A largely nonpolar protein surface offers few charges or hydrogen bonds to fix a partner in place, so a binder must rely heavily on the shapes of its side chains. This was the problem posed by a bacterial protein of the polyketide cyclase / dehydrase and lipid transport family, whose site combined a hydrophobic helix with neighbouring strands and loops.

Target sequence: MQVDVRTEIVIDRPPSTVAAYAADPANVPRWYANIHEVRWVSEPPLRTGSQLEFAAQFLGRRLVYTYEVTEYVPGSLLVMRTARGPFPMETSYTWEPTAAGTRMTLRNRGEPAGFSRVLAPVLESAVRRANRADLARLKAELEAE

Starting minibinder, 81 residues: SELEELRELIRIMLDAAKKWVRENNVSREELEEFKEAVLLVLMNFEFGTPDEPDAVPPDEFARMAQAAFDRLRELWEEAQQ

Here is the predicted structure of the unmutated complex.
């Protein structure tokens, strides 16, 4: 079974403001609960082919994920793919103008390997829960200025 | 409650693993792949929890997560005998 989780939020700020903040690797730990550090593997600025190392701490373990930017349209779209984990995962962000500000969508896709496929529904539930919390934190940060 | 949700999540994953190791010759590599998926589920659950009165305390969460991994290992080892 495929994992495909789409989560969205409306933030009362212009898309250029939201996207500039959310796409900046230095800001990731401010709103992403599970990531405490992001490092450039490639060199700034963010572009297709950029590589970033995300580090999380969980259960006494340091977990490191390398993401590669596969598509980037500043202010509108960012797509990243990780090669580390139980299966390949793609993370994408979109920013669209609305009457109330910006609709930001966060989408996670992947295909679990082997028997891990049976965990897809529980993984989707956990990811959706985490994404909602992270997006709510991002909204609070941005709307507080 | 968050504790009940975590217990149910762990139960679902362990029930699936129990059936899997009983019905198949599960390799160590396959077990490790499954454990990585379990890790990902638990990590997202913990980090998606807002700071609320019924939140699972971090040390209790850690103990429950470790117990789940220990149980997965036990189930697999039993099936190898």
């Amino acid at each position: 079974m495929q994992v495909d989780v789409r989560t969205e939020i409306v933030i009362d700020r212009p898309p250029s403001t939201v996207a500039a903040y959310a796409a900046d690797p230095a800001n990731v730990p401010r709103w992403y609960a599970n990531i405490h550090e992001v490092r450039w593997v490639s060199e700034p600025p963010l572009r297709t082919g950029s590589q970033l190392e995300f580090a999380a701490q969980f259960l006494g373990r340091r977990l490191v994920y390398t993401y590669e930017v596969t598509e980037y349209v500043p202010g509108s779209l960012l797509v990243m793919r990780t090669a580390r984990g139980p299966f390949p995962m793609e993370t994408s962000y979109t920013w669209e103008p609305t009457a109330a500000g910006t609709r930001m969508t966060l989408r996670n896709r992947g295909e679990p390997a082997g028997f891990s496929r049976v965990l897809a529904p529980v993984l989707e539930s956990a990811v959706r829960r985490a994404n909602r919390a992270d997006l709510a934190r991002l909204k609070a940060e941005l709307e507080a200025e | 409650s968050e504790l009940e949700e975590l217990r149910e999540l762990i139960r679902i994953m362990l029930d699936a693993a129990k059936k899997w190791v009983r019905e198949n010759n599960v390799s160590r590599e396959e077990l490790e792949e499954f454990k990585e998926a379990v890790l990902l589920v638990l990590m997202n659950f913990e980090f998606g929890t807002p700071d609320e009165p019924d939140a699972v305390p971090p040390d209790e969460f850690a103990r429950m997560a470790q117990a789940a991994f220990d149980r997965l290992r036990e189930l697999w080892e039993e099936a190898q005998q």

The binder's first helix lay along target F115, L119 and V122. Its second reached both that target helix and the strand residues F58 and L63, while its third met target F58 and L59. All structures and binding outcomes described here came from computation, and none from experiment. Each candidate was compared with the parent sequence, meaning the best design up to that point.

## Candidate 1: L42W

With L42W, the candidate ranked far lower than the parent sequence. Binder L42, in the second helix, had rested against target F58, whereas the tryptophan variant could not be placed reliably on the target. The indole may have been too large for that space.

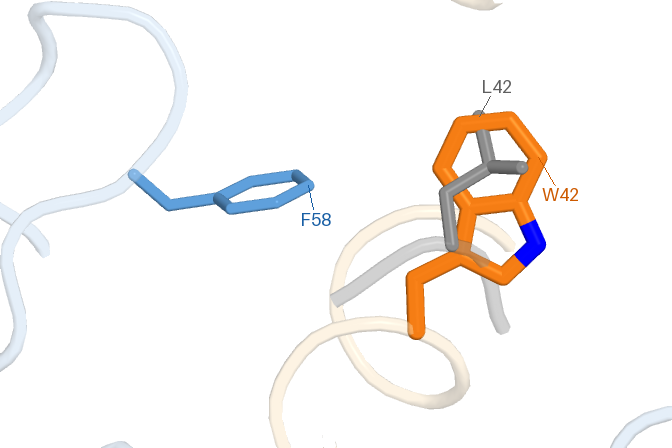
L42W overlaid on the parent's pose near target F58, with the old side chain gray, the new one orange and the target blue. In every panel, a dashed line is a polar contact in that particular model; the text goes by what most predictions agree on, which may be fewer bonds.

## Candidate 2: F45L

Predicted affinity decreased sharply with F45L. The phenylalanine in the second helix had lain against target R129; leucine met target A126 instead, and binder T49 lost its hydrogen bond to R129. An aromatic face can attract an arginine's positive charge, an interaction that leucine probably could not replace.

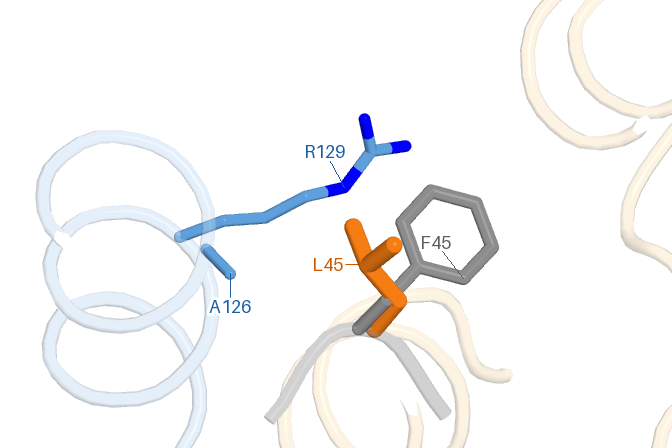
F45L beside target A126 and R129.

## Candidate 3: L42K

The L42K candidate was expected to be a much weaker binder. Lysine replaced the leucine touching target F58, and no dependable binding arrangement emerged. Burying a charge in place of a compact hydrocarbon was a plausible cost.

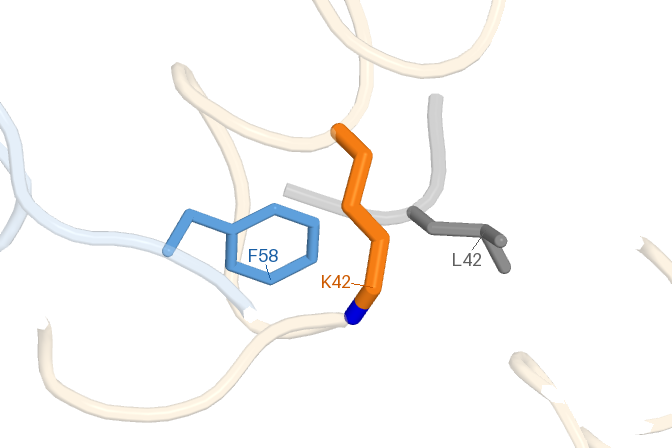
L42K superimposed on the parent's pose, with target F58.

## Candidate 4: L42Y

L42Y ranked far lower as well, again leaving the binder's placement uncertain. Although tyrosine could in principle stack with target F58, the results for both aromatic replacements and lysine suggested that this position favored leucine's size and nonpolar character together.

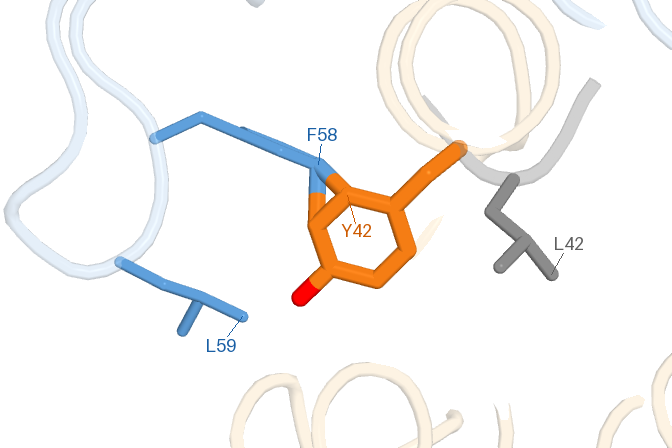
L42Y near target F58 and L59.

## Candidate 5: F34Q and A37Y

Together, F34Q and A37Y decreased predicted affinity. In the second helix, glutamine retained phenylalanine's contact with target F115 but lost target L119. Where alanine had only grazed the surface, tyrosine reached target F87, S116, L119 and L123 and hydrogen-bonded to the L119 backbone. Elsewhere, binder L39 left target L63 and binder T49 lost its bond to target R129. The added contacts evidently did not compensate, though neither change could be blamed separately.

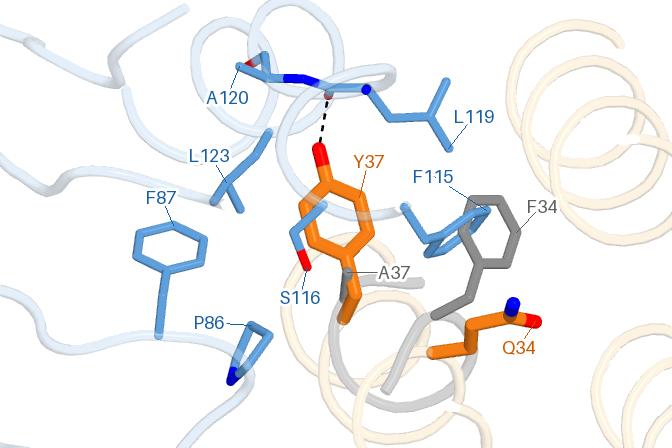
F34Q and A37Y among target F87, F115, S116, L119 and L123.

## Candidate 6: L9P and F45V

The candidate carrying L9P and F45V ranked far lower. Binder L9 had met target V122, and binder F45 target R129, but the variant gave no reliable complex. Proline may have disrupted the first helix, and valine lacked an aromatic face; their effects were not separated.

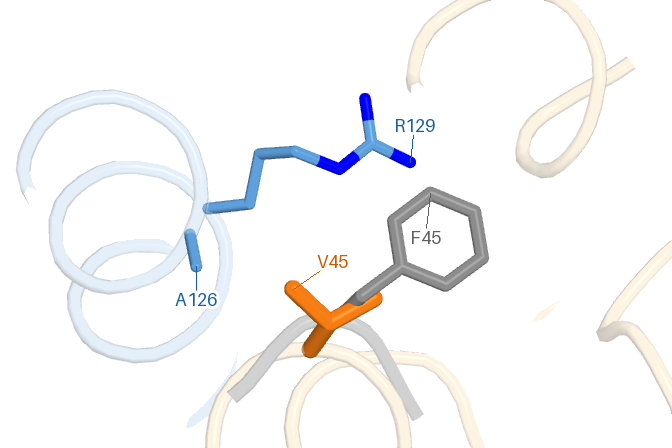
The F45V change, with target A126 and R129.

## Candidate 7: N44W

N44W brought a large decrease in predicted affinity. Tryptophan in the second helix kept asparagine's contacts with target A126, V127 and A130 and added target L123, while binder A16 gained target V118. These contacts did not explain the decrease.

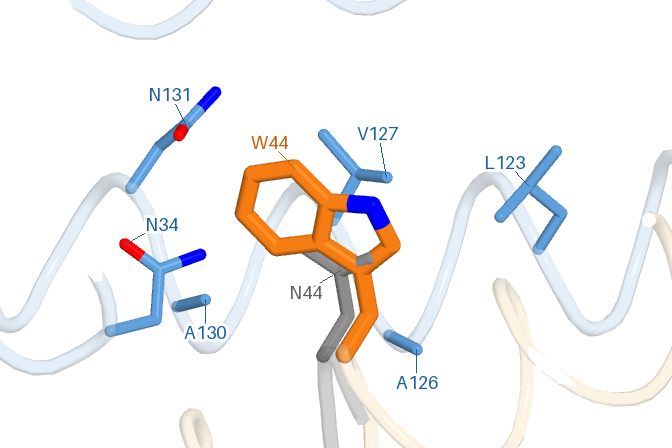
N44W among target L123, A126, V127 and A130.

## Candidate 8: V41I and F47Y

Combining V41I with F47Y left the ranking about the same, and the parent sequence was retained. Isoleucine added target L119 to valine's contacts with V122 and L123. Tyrosine stayed against target A33 and N34 and formed a hydrogen bond to the target Q57 backbone. Losses between binder I12 and target V122, and between binder T49 and target R129, may have offset these gains.

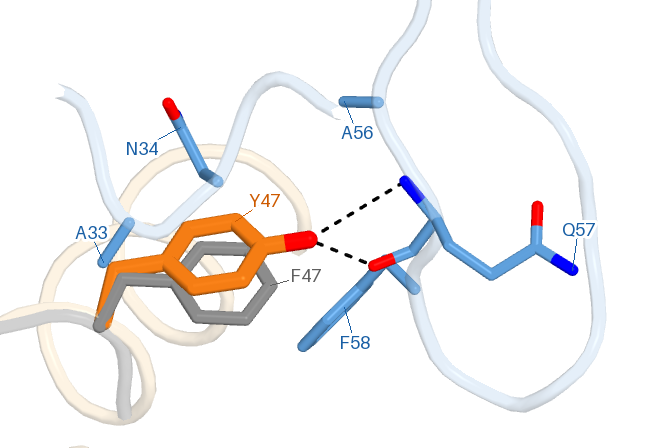
F47Y beside target A33, N34 and Q57.

## Candidate 9: A62L

A62L was expected to make a much weaker binder. The alanine in the third helix had only brushed target L59, and with leucine the bound position became uncertain. The larger side chain may have crowded either the interface or the binder's own helices.

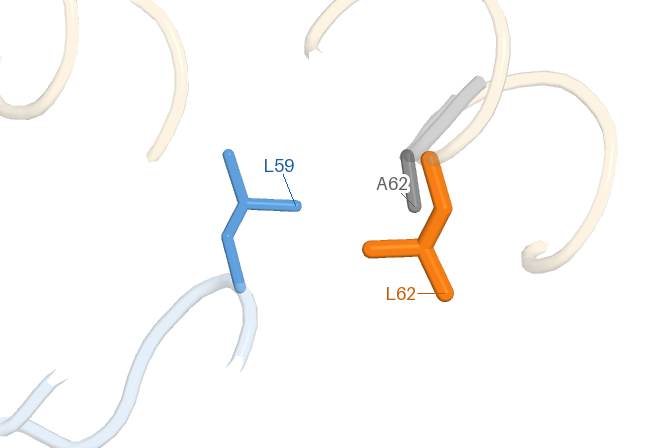
A62L next to target L59.

## Candidate 10: L9M and A65L

Predicted affinity decreased steeply with L9M and A65L. Methionine preserved the contact with target V122, although binder I12 lost it. In the third helix, leucine scarcely reached target L59, against which the smaller alanine had sat. This suggested a shifted fit, without establishing which change caused it.

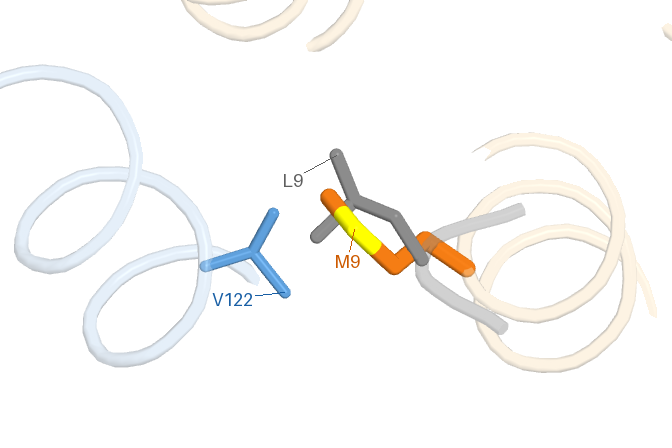
L9M against target V122.

## Candidate 11: E2H and F45D

The pair E2H and F45D ranked far lower. Histidine gave up glutamate's marginal contact with target R129, while aspartate replaced aromatic packing on that arginine with a salt bridge. Binder E5 lost its own bridge to R129, and binder I12 and L39 parted from target V122 and F58, respectively. Charge pairing seemed a poor substitute for the ring, although F45D was not tested alone.

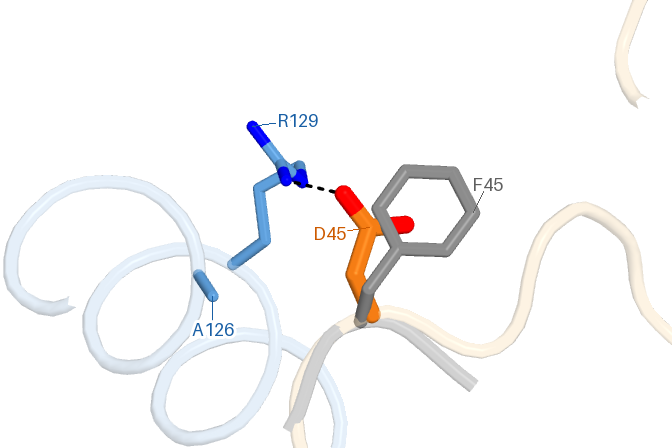
F45D with target A126 and R129.

## Candidate 12: M13W

With M13W, a much weaker binder was expected. Methionine in the first helix had nestled against target L119, which tryptophan only skimmed, and binder I12 lost target V122. New contacts along the second helix, including binder V38 with target L119, suggested that the bulky ring forced a rearrangement.

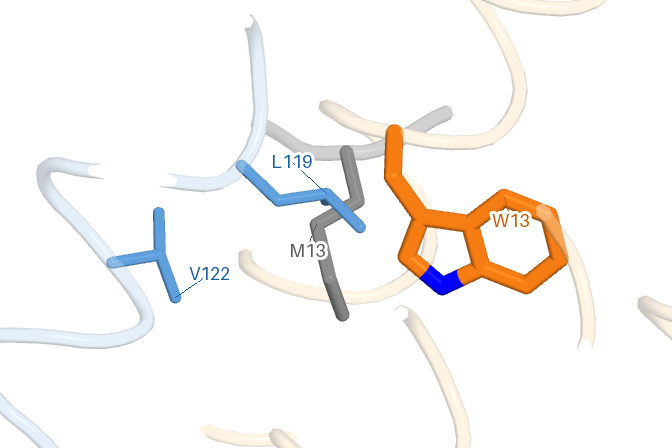
M13W near target L119 and V122.

## Candidate 13: F34K

F34K greatly decreased predicted affinity. The phenylalanine had covered target F115 and L119, and the lysine variant had no trustworthy placement. A charged amine was probably poorly suited to this hydrophobic patch.

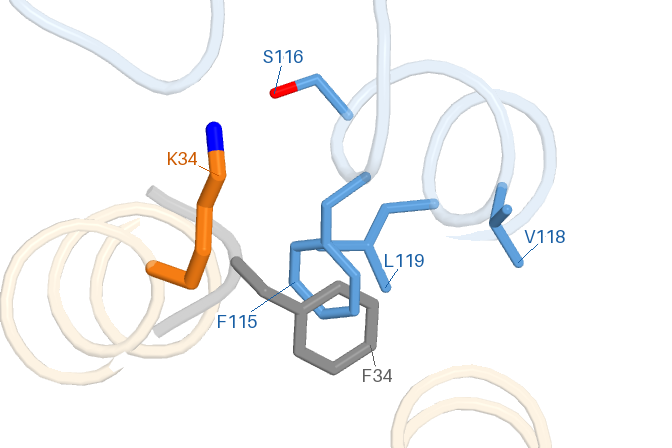
F34K facing target F115, S116, V118 and L119.

## Candidate 14: M13A

M13A ranked far lower than the parent sequence. Alanine removed most of the side chain that had reached target L119, and no convincing complex was obtained. Taken with M13W, this implied a need for methionine's reach without the rigid bulk of an indole.

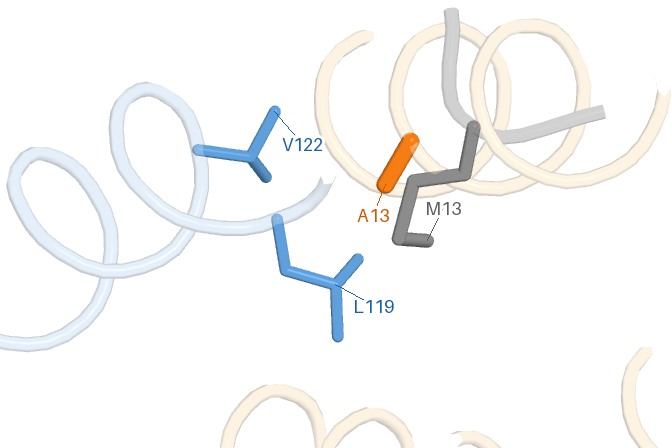
M13A beside target L119 and V122.

## Candidate 15: E36W

The E36W candidate was expected to be a far weaker binder. Glutamate in the second helix had lain against P86 in a target loop, whereas the variant could not be positioned with confidence. A large hydrophobic ring may have fitted poorly where a flexible, charged group had been accommodated.

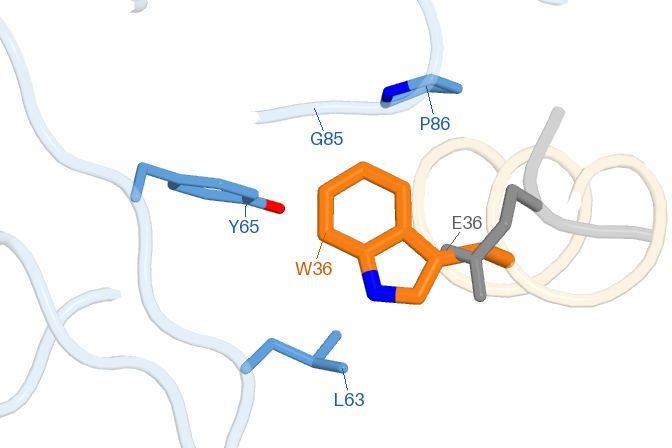
E36W near target L63, Y65, G85 and P86.

## Candidate 16: E46Y

E46Y increased predicted affinity and was carried into the parent sequence. Both side chains contacted target F58 from the second helix, but tyrosine's ring probably complemented that phenyl group better than a carboxylate did. The hydrogen bond from binder T49 to target R129 disappeared, suggesting that it was dispensable.

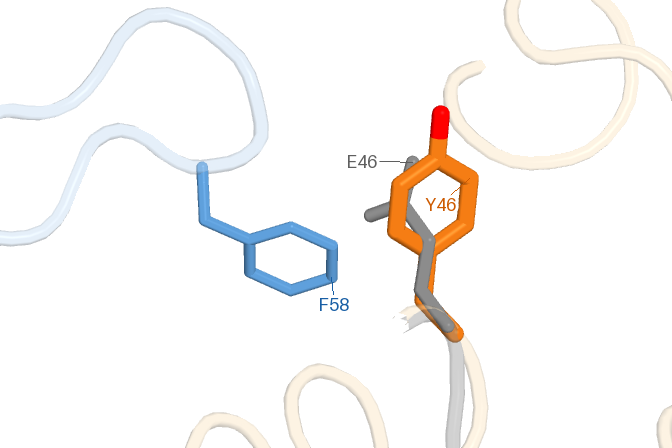
E46Y against target F58.

## Candidate 17: E5A

E5A ranked about level with the new parent sequence and was not kept. Glutamate in the first helix had formed a salt bridge with target R129, while alanine made no persistent contact. The bridge apparently contributed little, as is common when water competes for charged groups.

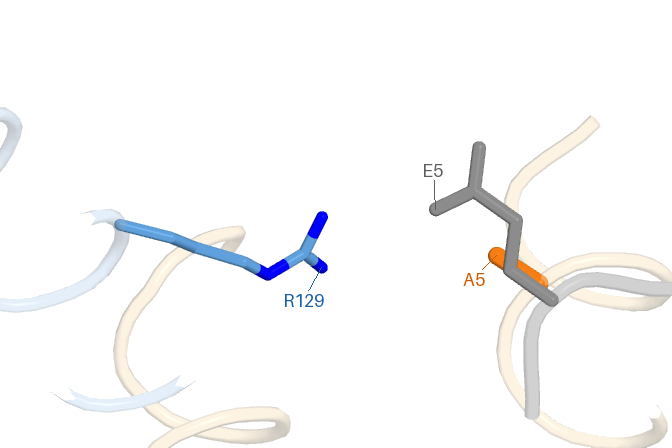
E5A near target R129.

## Candidate 18: F34V and L39Y

With F34V and L39Y, the candidate was expected to be a stronger binder, and both changes were kept. Valine held target F115 but released L119. Tyrosine preserved leucine's contacts with target F58 and L63, added L59 and R61, and hydrogen-bonded to the F58 backbone. Binder A17 also gained target F115, and binder W20 gained target G114 and V118, while binder N44 lost target A130. Broader coverage of the strands may have helped, but neither change was isolated.

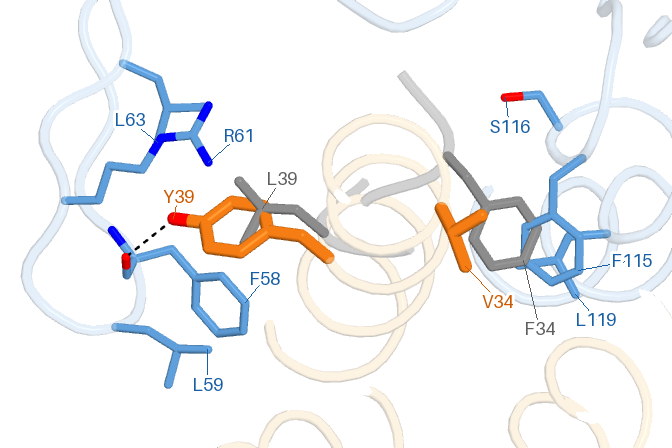
L39Y and F34V with target F58, L59, R61, L63, F115 and L119.

## What the predictions favored

The best design was candidate 18, which carried F34V, L39Y and E46Y and ranked far higher than the start, with a confidently predicted interface.

Final sequence: SELEELRELIRIMLDAAKKWVRENNVSREELEEVKEAVYLVLMNFYFGTPDEPDAVPPDEFARMAQAAFDRLRELWEEAQQ

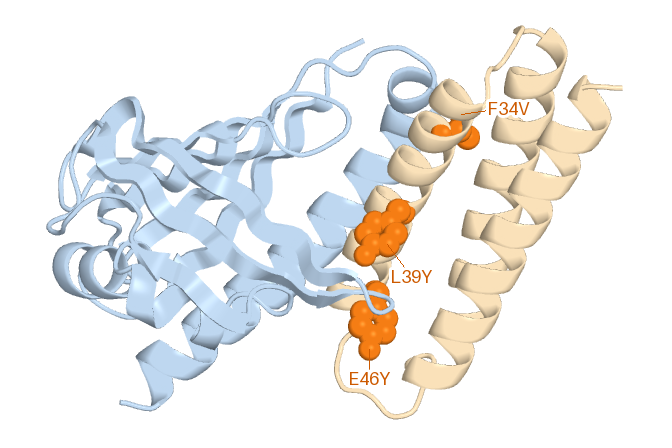
The final complex, with the target pale blue, the binder pale orange and side chains differing from the start as orange spheres.

The predictions favored nonpolar and aromatic packing around target F58, supplied chiefly by the binder's second helix: leucine at 42, tyrosine at 46, and tyrosine at 39 in combination with valine at 34. Along the target helix, they favored a flexible methionine at binder position 13 against target L119, a hydrophobic residue at 34 against target F115, and phenylalanine at 45 against target R129. The polar links from binder E5 and T49 to that arginine appeared to matter less.

They disfavored lysine at binder positions 34 and 42, large rings at 13, 36, 42 and 44, leucine in place of the small A62, truncation of M13 and removal of the ring at 45. Additional contacts alone did not ensure higher predicted affinity; the site appeared to require side chains matched to each patch in both size and chemistry.